Client: Which surface of the target does the binder cover?

Consultant: A patch of strands, loops and helix on a UBP-type domain-containing protein from Actinomycetes, where tryptophans lie among charged and polar side chains. The structures and binding outcomes here are all computed, not measured.

Client: The target sequence is: MSECVHVAELPRPEPDPLSETCRECAADGTHPVQLRLCLACGHVGCCDSSVGRHATGHFRSTGHAVMRSFERGESWRWCFADGSIV

The starting nanobody, numbered sequentially rather than by an antibody scheme, is: QVQLQESGGGLVQAGGSLRLSCAASRSDYEIVMWNWYRQPPGMQRELVATILDNGRIDYADSVKGRFTISRDRARNTVYLQMNSLKPEDTGVYYCNALIYYRGYRTPDSYWGQGTQVTVSS

Folding the sequences together gives this model.
Amino acid sequence: MSECVHVAELPRPEPDPLSETCRECAADGTHPVQLRLCLACGHVGCCDSSVGRHATGHFRSTGHAVMRSFERGESWRWCFADGSIV
Amino acid sequence: QVQLQESGGGLVQAGGSLRLSCAASRSDYEIVMWNWYRQPPGMQRELVATILDNGRIDYADSVKGRFTISRDRARNTVYLQMNSLKPEDTGVYYCNALIYYRGYRTPDSYWGQGTQVTVSS
Repeated sequence: MSECVHVAELPRPEPDPLSETCRECAADGTHPVQLRLCLACGHVGCCDSSVGRHATGHFRSTGHAVMRSFERGESWRWCFADGSIV
Repeated sequence: QVQLQESGGGLVQAGGSLRLSCAASRSDYEIVMWNWYRQPPGMQRELVATILDNGRIDYADSVKGRFTISRDRARNTVYLQMNSLKPEDTGVYYCNALIYYRGYRTPDSYWGQGTQVTVSS
């Protein structure tokens, strides 16, 4: 199967997380429901069930299309551009 | 919010079979991926099997040929048929679903409470 073009452009190895939690949530005074890690740069944002939806916001502002779950024990990735699991 | 409920665990002799089920509560959402994970005693949770909405299926190497994942879309239910069970398959089995609500750009992850599988020698 062809790899998603956005996955093909990702750094190897995966970047270190820039923070332990969503810094935008801390700044906004909101609570992240689940965390996501940007695989292009290491940004840690909150999921769309969170008030801030900061992982989606990070995609919109940077174009970094691929993130993974940053929840312990989860191993899935998502491409915002393709709207799919990758 | 959605709730996932596993069933079908139990005690079985090596070489035996079990079928696990996991049902999602009905509501207006789309399940884009089902996963089965297991947590062996004293170890970290590990992925066992995946089925995506588009029909793609993946298995951990340790269970290939012995385990089969399947789903019933009408019942919002995923299954794990486990054949030729080994003591090493012992652990708590968790279902996990990625669920896509209207208005979201990405799915969220949901977990069941787990069901114990014990394989005796």

How do they meet?

Consultant: Mostly through the binder's CDR3, which runs across the target's W76, W78 and F80 and reaches its Q34, R36, D48, S49, R53 and E74. CDR1, CDR2 and the framework add contacts. Each variant is compared with the parent, the best design so far.

Client: What about Y104Q+S109D, written Y104->Q + S109->D, in the binder's CDR3?

Consultant: Y104 rests against the target's D48, S49 and R53 and hydrogen-bonds to S49. S109 bonds to the target's Q34 and E74 and touches W76. The pair is predicted to weaken binding greatly. Q104 keeps only the D48 contact, while D109 gains a salt bridge to R36 but sits near the negative E74. Lost packing and repulsion could both contribute.

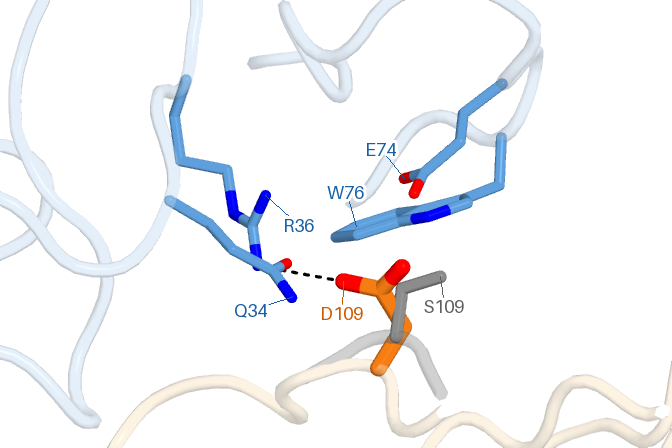
S109->D beside the target's Q34, R36, E74 and W76, with the old side chain gray, the new one orange and target residues blue. Dashes in these pictures mark polar contacts in a single prediction; only those that persist from model to model count as bonds in the text.

Client: And D108->T, in the same loop?

Consultant: D108 forms a salt bridge with the target's R36, touches C47 and hydrogen-bonds to S49. Predicted affinity is higher, so this becomes the parent. T108 keeps only the S49 bond, and the binder's Y104 loses its own bond to S49. The contacts don't explain the gain, though a neutral side chain may be cheaper to shield from water.

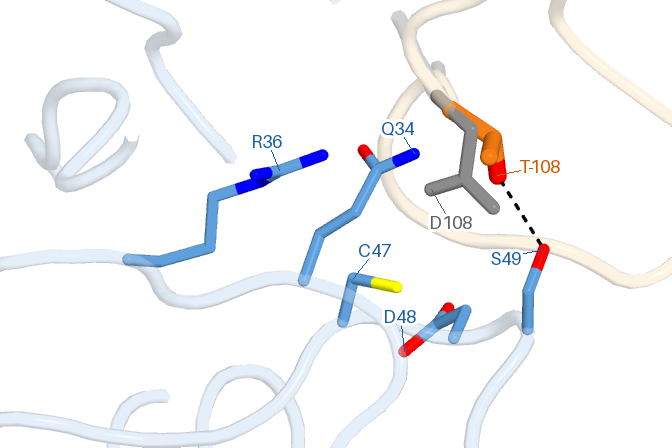
D108->T with the target's R36, C47 and S49.

Client: What does Y104->D do?

Consultant: It replaces the ring lying against the target's D48, S49 and R53, and the variant ranks lower. D104 makes a salt bridge with R53 but brings negative charge close to D48. The bridge apparently cannot offset that and the reduced packing.

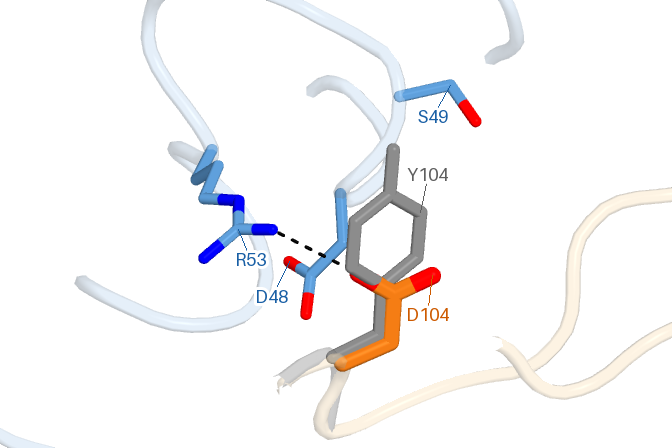
Y104->D among the target's D48, S49 and R53.

Client: And the opposite charge, Y104->K?

Consultant: Giving up the same tyrosine contacts, this variant underperforms badly in silico. K104 touches the target's D48 and bonds to its backbone, but lies near the positive R53. With an acid and a base flanking this position, either charge probably meets some repulsion.

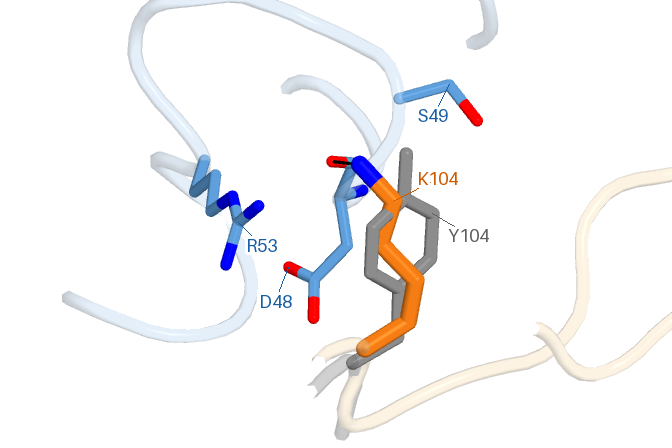
Y104->K among the target's D48, S49 and R53.

Client: How about P107->A + T108->V?

Consultant: In CDR3, P107 nestles against the target's W76 and W78 while its backbone bonds to R36, and T108 bonds to S49. The variant ranks far lower, with no reliable binding pose to inspect. Alanine gives up proline's rigid ring and valine lacks threonine's hydroxyl, so either could matter.

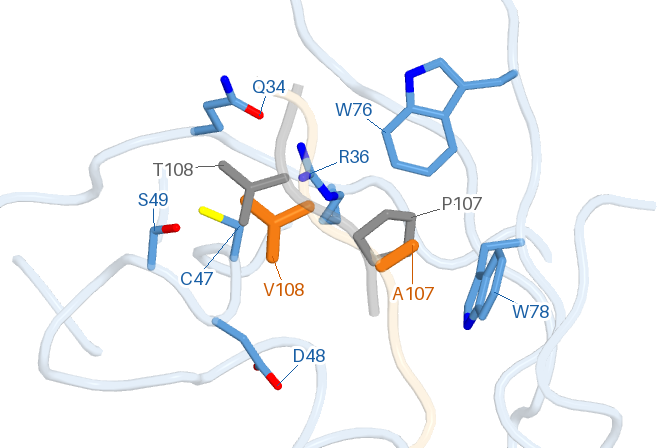
P107->A + T108->V near the target's R36, S49, W76 and W78.

Client: What happens with Y100->F + Y104->K + P107->V?

Consultant: The binder's Y100, also in CDR3, leans on the target's W78. Y104 covers D48, S49 and R53, and P107 meets R36 and both tryptophans. Predicted affinity is much lower, and no trustworthy pose emerges. Y104->K is already costly alone, so this says little about the other substitutions.

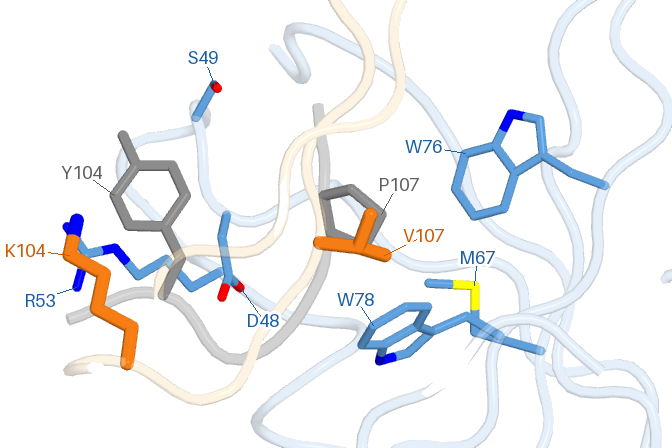
P107->V + Y104->K near the target's D48, R53, W76 and W78.

Client: And L52->W + P107->Q?

Consultant: L52, in CDR2, touches the target's I85, and P107 sits on W76 and W78. This pair is predicted to weaken binding sharply, leaving the placement uncertain. Tryptophan might crowd I85, or the flexible, polar glutamine might suit the aromatic surface poorly.

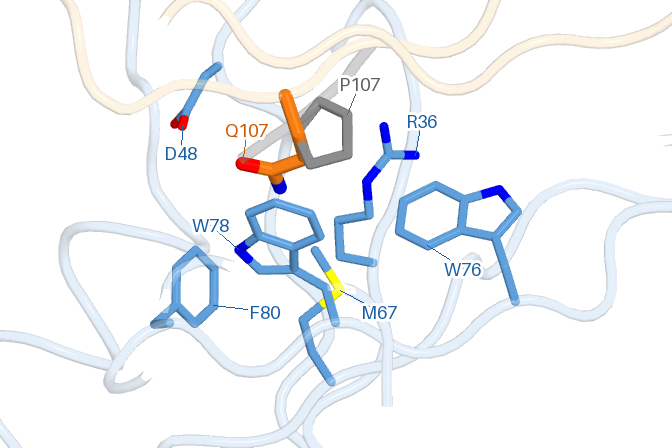
P107->Q near the target's R36, W76 and W78.

Client: What about Y110->G?

Consultant: Y110, late in CDR3, only grazes the target's S49. The variant ranks far below the parent. G110 makes no lasting contact and the binder's Y104 regains its S49 bond, which hardly explains the drop. Perhaps tyrosine supports the loop's shape and glycine loosens it.

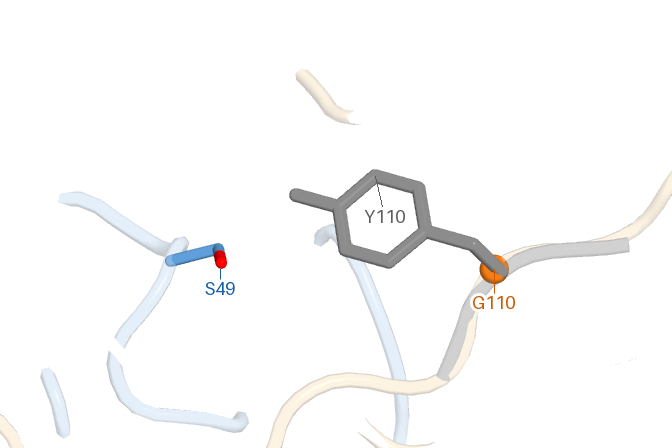
Y110->G beside the target's S49.

Client: How does R105->Q + S109->M + Y110->I fare?

Consultant: The binder's R105 bonds through its backbone to the target's D48 and W78, and lies against T56 and F80, near the like-charged R60. S109 bonds to Q34 and E74, and Y110 brushes S49. In silico, the variant underperforms by a wide margin. Q105 keeps the contacts without the repulsion, but M109 trades its hydrogen bonds for packing on E74 and W76, and I110 has no stable contact. The cost may lie at 109 or 110.

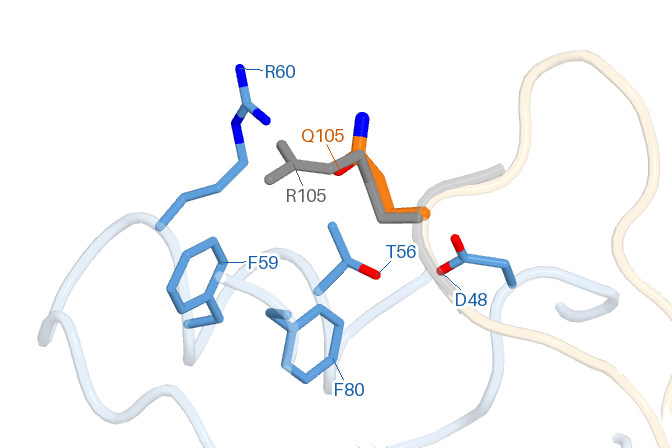
R105->Q with the target's D48, T56, R60 and F80.

Client: And Y104->D + R105->Y + T106->S?

Consultant: Y104 lies on the target's D48, S49 and R53, R105 on T56 and F80 near R60, and T106 on D48, M67, W78 and F80. Together the substitutions are predicted to strengthen binding, and they all carry forward. Y105 keeps the backbone bonds and packing, and now also rests on R60 and hydrogen-bonds to it. S106 loses M67 but bonds to D48 through its backbone, and D104 again bridges to R53. Since Y104->D ranks lower alone, the gain probably comes from 105 or 106, plausibly from relieving repulsion with R60.

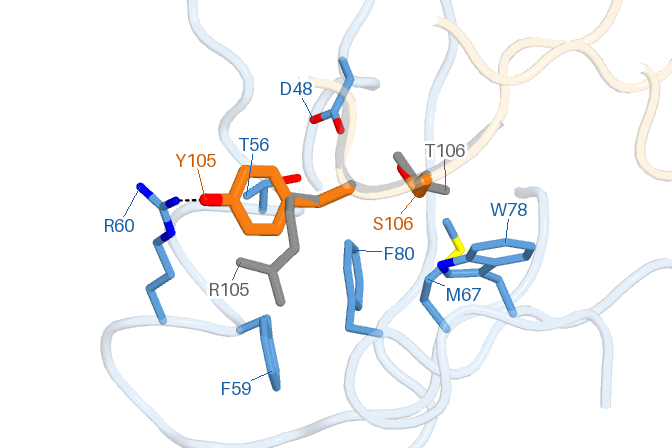
R105->Y + T106->S with the target's D48, T56, R60, M67, W78 and F80.

Client: What does Y100->P change?

Consultant: It removes a ring that touches the target's W78. Predicted affinity is about the same, and the parent stays. P100 makes no steady contact, while the binder's Y37 gains a bond to the target's S75 backbone and S106 another to D48. The lost packing seems dispensable, or is compensated.

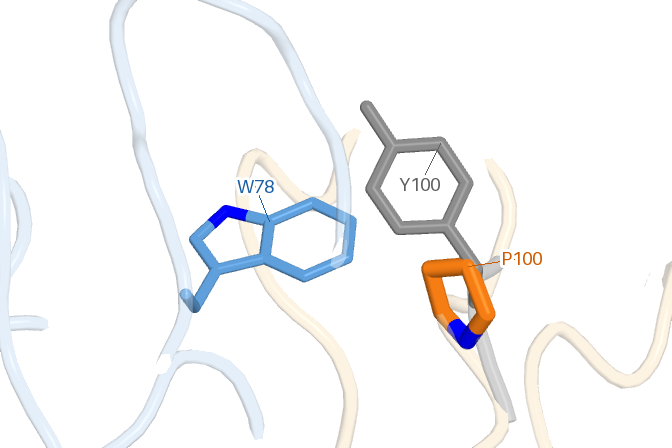
Y100->P beside the target's W78.

Client: And N96->L + Y101->F?

Consultant: N96, at the base of CDR3, just reaches the target's E74, and Y101 has no regular target contact. The variant outperforms in silico and becomes the parent. L96 packs against E74, while F101 still makes no steady contact. Elsewhere, the binder's L98 touches the target's I85, and S106 and S109 add bonds to D48 and Q34. The loop may be better seated, though neither substitution can be credited alone.

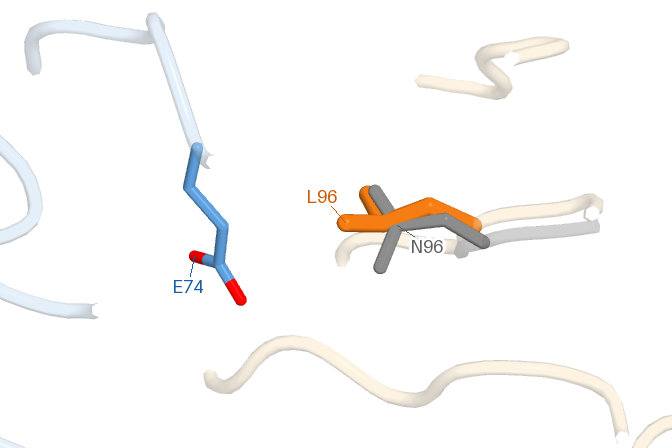
N96->L beside the target's E74.

Client: What about Y100->V + P107->F?

Consultant: Y100 touches the target's W78, and P107 contacts W76, W78 and R36. Predicted affinity falls steeply. V100 loses W78 and F107 loses W76, while the binder's G103 loses its bond to R53, and D104 and Y105 lose contacts with D48. As position 100 tolerates proline, I suspect the bulky phenylalanine displaces the loop.

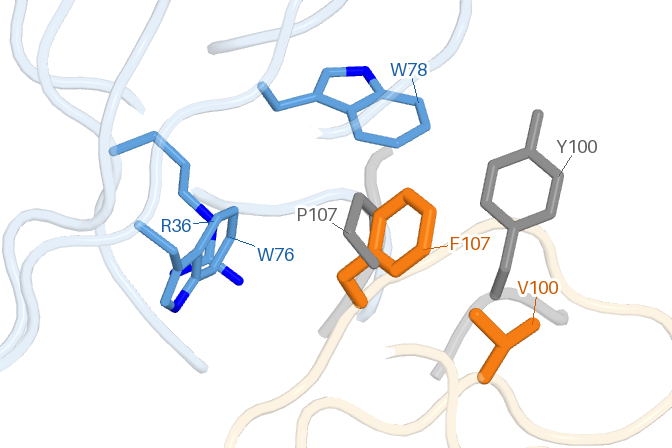
P107->F + Y100->V with the target's R36, W76 and W78.

Client: And P107->Y by itself?

Consultant: With the proline on the target's W76 and W78 replaced, the design ranks much lower. Y107 keeps the backbone bond to R36 and touches W78 and I85, but leaves W76, and the binder's Y100 comes off W78. Proline's compact ring and constrained backbone probably fit here in a way a large aromatic cannot.

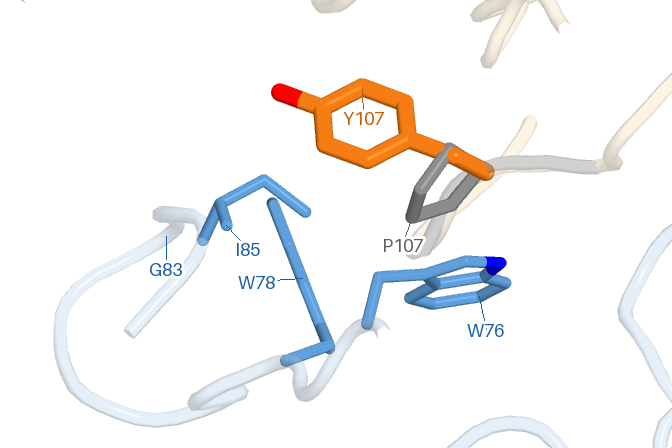
P107->Y with the target's W76, W78 and I85.

Client: How about M33->V + S106->K?

Consultant: M33, in CDR1, rests on the target's W76. S106 bonds to D48 and tucks against W78 and F80. The pair is predicted to weaken binding severely, and no dependable pose results. Lysine may be too long for the serine's space, or valine too short to reach W76.

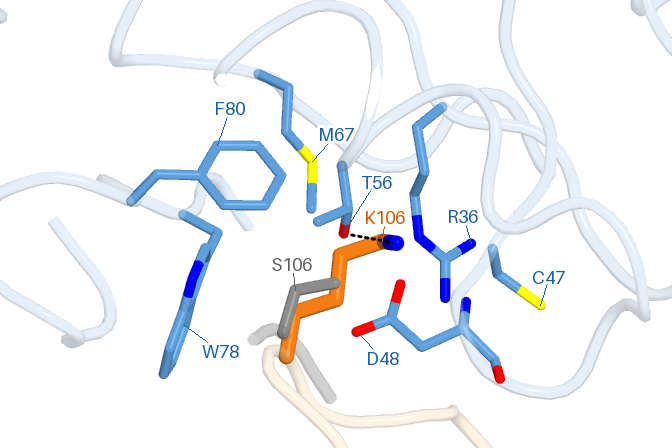
S106->K near the target's D48, W78 and F80.

Client: And Y105->N + P107->I + T108->I?

Consultant: Y105 engages the target's D48, T56, R60, W78 and F80. P107 meets R36 and the tryptophans, and T108 bonds to S49. This variant falls far behind in silico. N105 merely skims D48 and R53, I107 keeps proline's contacts, and I108 touches S49 without bonding. The binder's G103 also loses its R53 bond. Losing the tyrosine's network is a plausible cause, but isn't isolated.

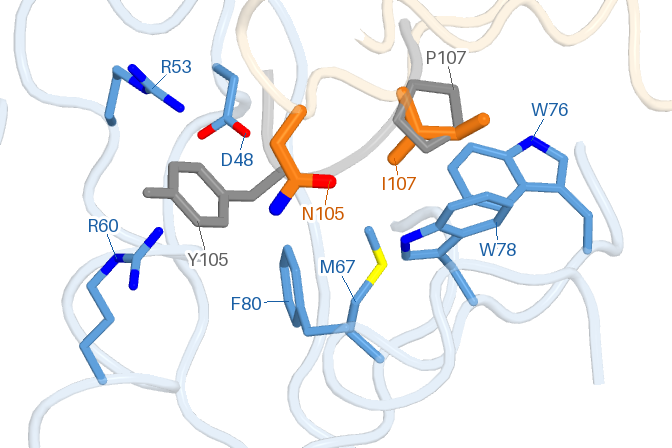
Y105->N + P107->I with the target's D48, R53, R60, W76, W78 and F80.

Client: What does S109->D do alone?

Consultant: S109 hydrogen-bonds to the target's Q34 and E74. With aspartate, predicted affinity is far lower. D109 keeps the Q34 bonds and adds a salt bridge to R36, but it presses a negative charge against E74, and the binder's L96 loses contact with E74. Swapping a hydrogen bond for repulsion likely outweighs the bridge.

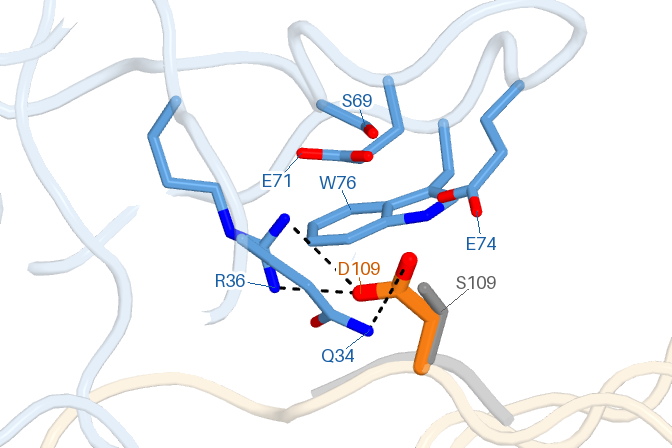
S109->D with the target's Q34, R36 and E74.

Client: And L98->V?

Consultant: L98, in CDR3, touches the target's W76 and I85. The variant ranks about level with the parent, which is kept. V98 retains W76, while the binder's V32 picks up I85 and S109 touches W76, perhaps making up for the shorter side chain.

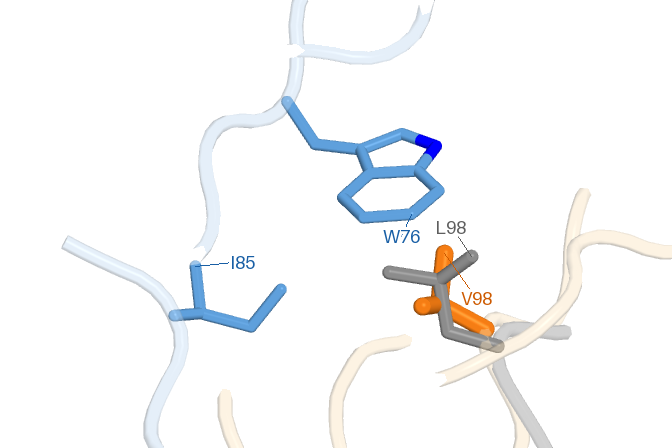
L98->V with the target's W76 and I85.

Client: Which design is best overall?

Consultant: The one carrying N96->L + Y101->F + Y104->D + R105->Y + T106->S + D108->T. It ranks far above the start, with a confidently predicted interface.

Its sequence is: QVQLQESGGGLVQAGGSLRLSCAASRSDYEIVMWNWYRQPPGMQRELVATILDNGRIDYADSVKGRFTISRDRARNTVYLQMNSLKPEDTGVYYCLALIYFRGDYSPTSYWGQGTQVTVSS

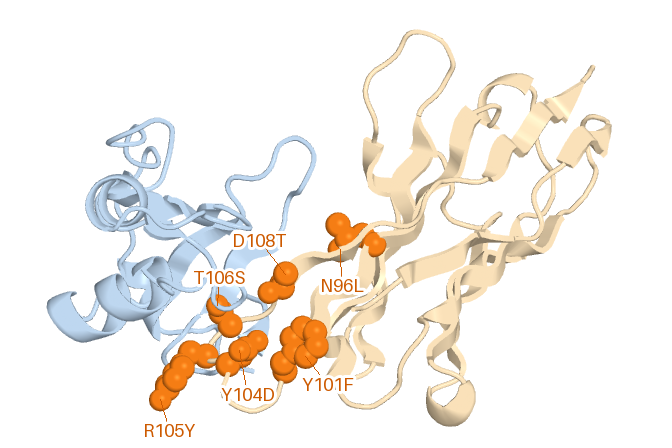
The final complex, with the target pale blue, the binder pale orange and side chains that differ from the start as orange spheres.

Client: So what does this target want from a binder?

Consultant: The predictions favor an interface carried by binder positions 105 to 109. That means tyrosine at 105 against the target's T56, R60 and F80, a small hydroxyl side chain at 106 by D48, and proline at 107 on W76 and W78. Threonine suits 108, by S49, and serine suits 109, between Q34 and E74. Leucine at 96 accompanies a gain, though the evidence for it, as for 105 and 106, comes from combined substitutions. Positions 98 and 100 appear more tolerant.

The predictions disfavor replacing P107, which ranks far lower in every variant tried, as do aspartate at 109, lysine at 104 and glycine at 110. Even the retained D104 ranks below tyrosine when tried alone. On this surface of mixed charges, they favor close packing and neutral hydrogen bonding over salt bridges that also bring like charges together.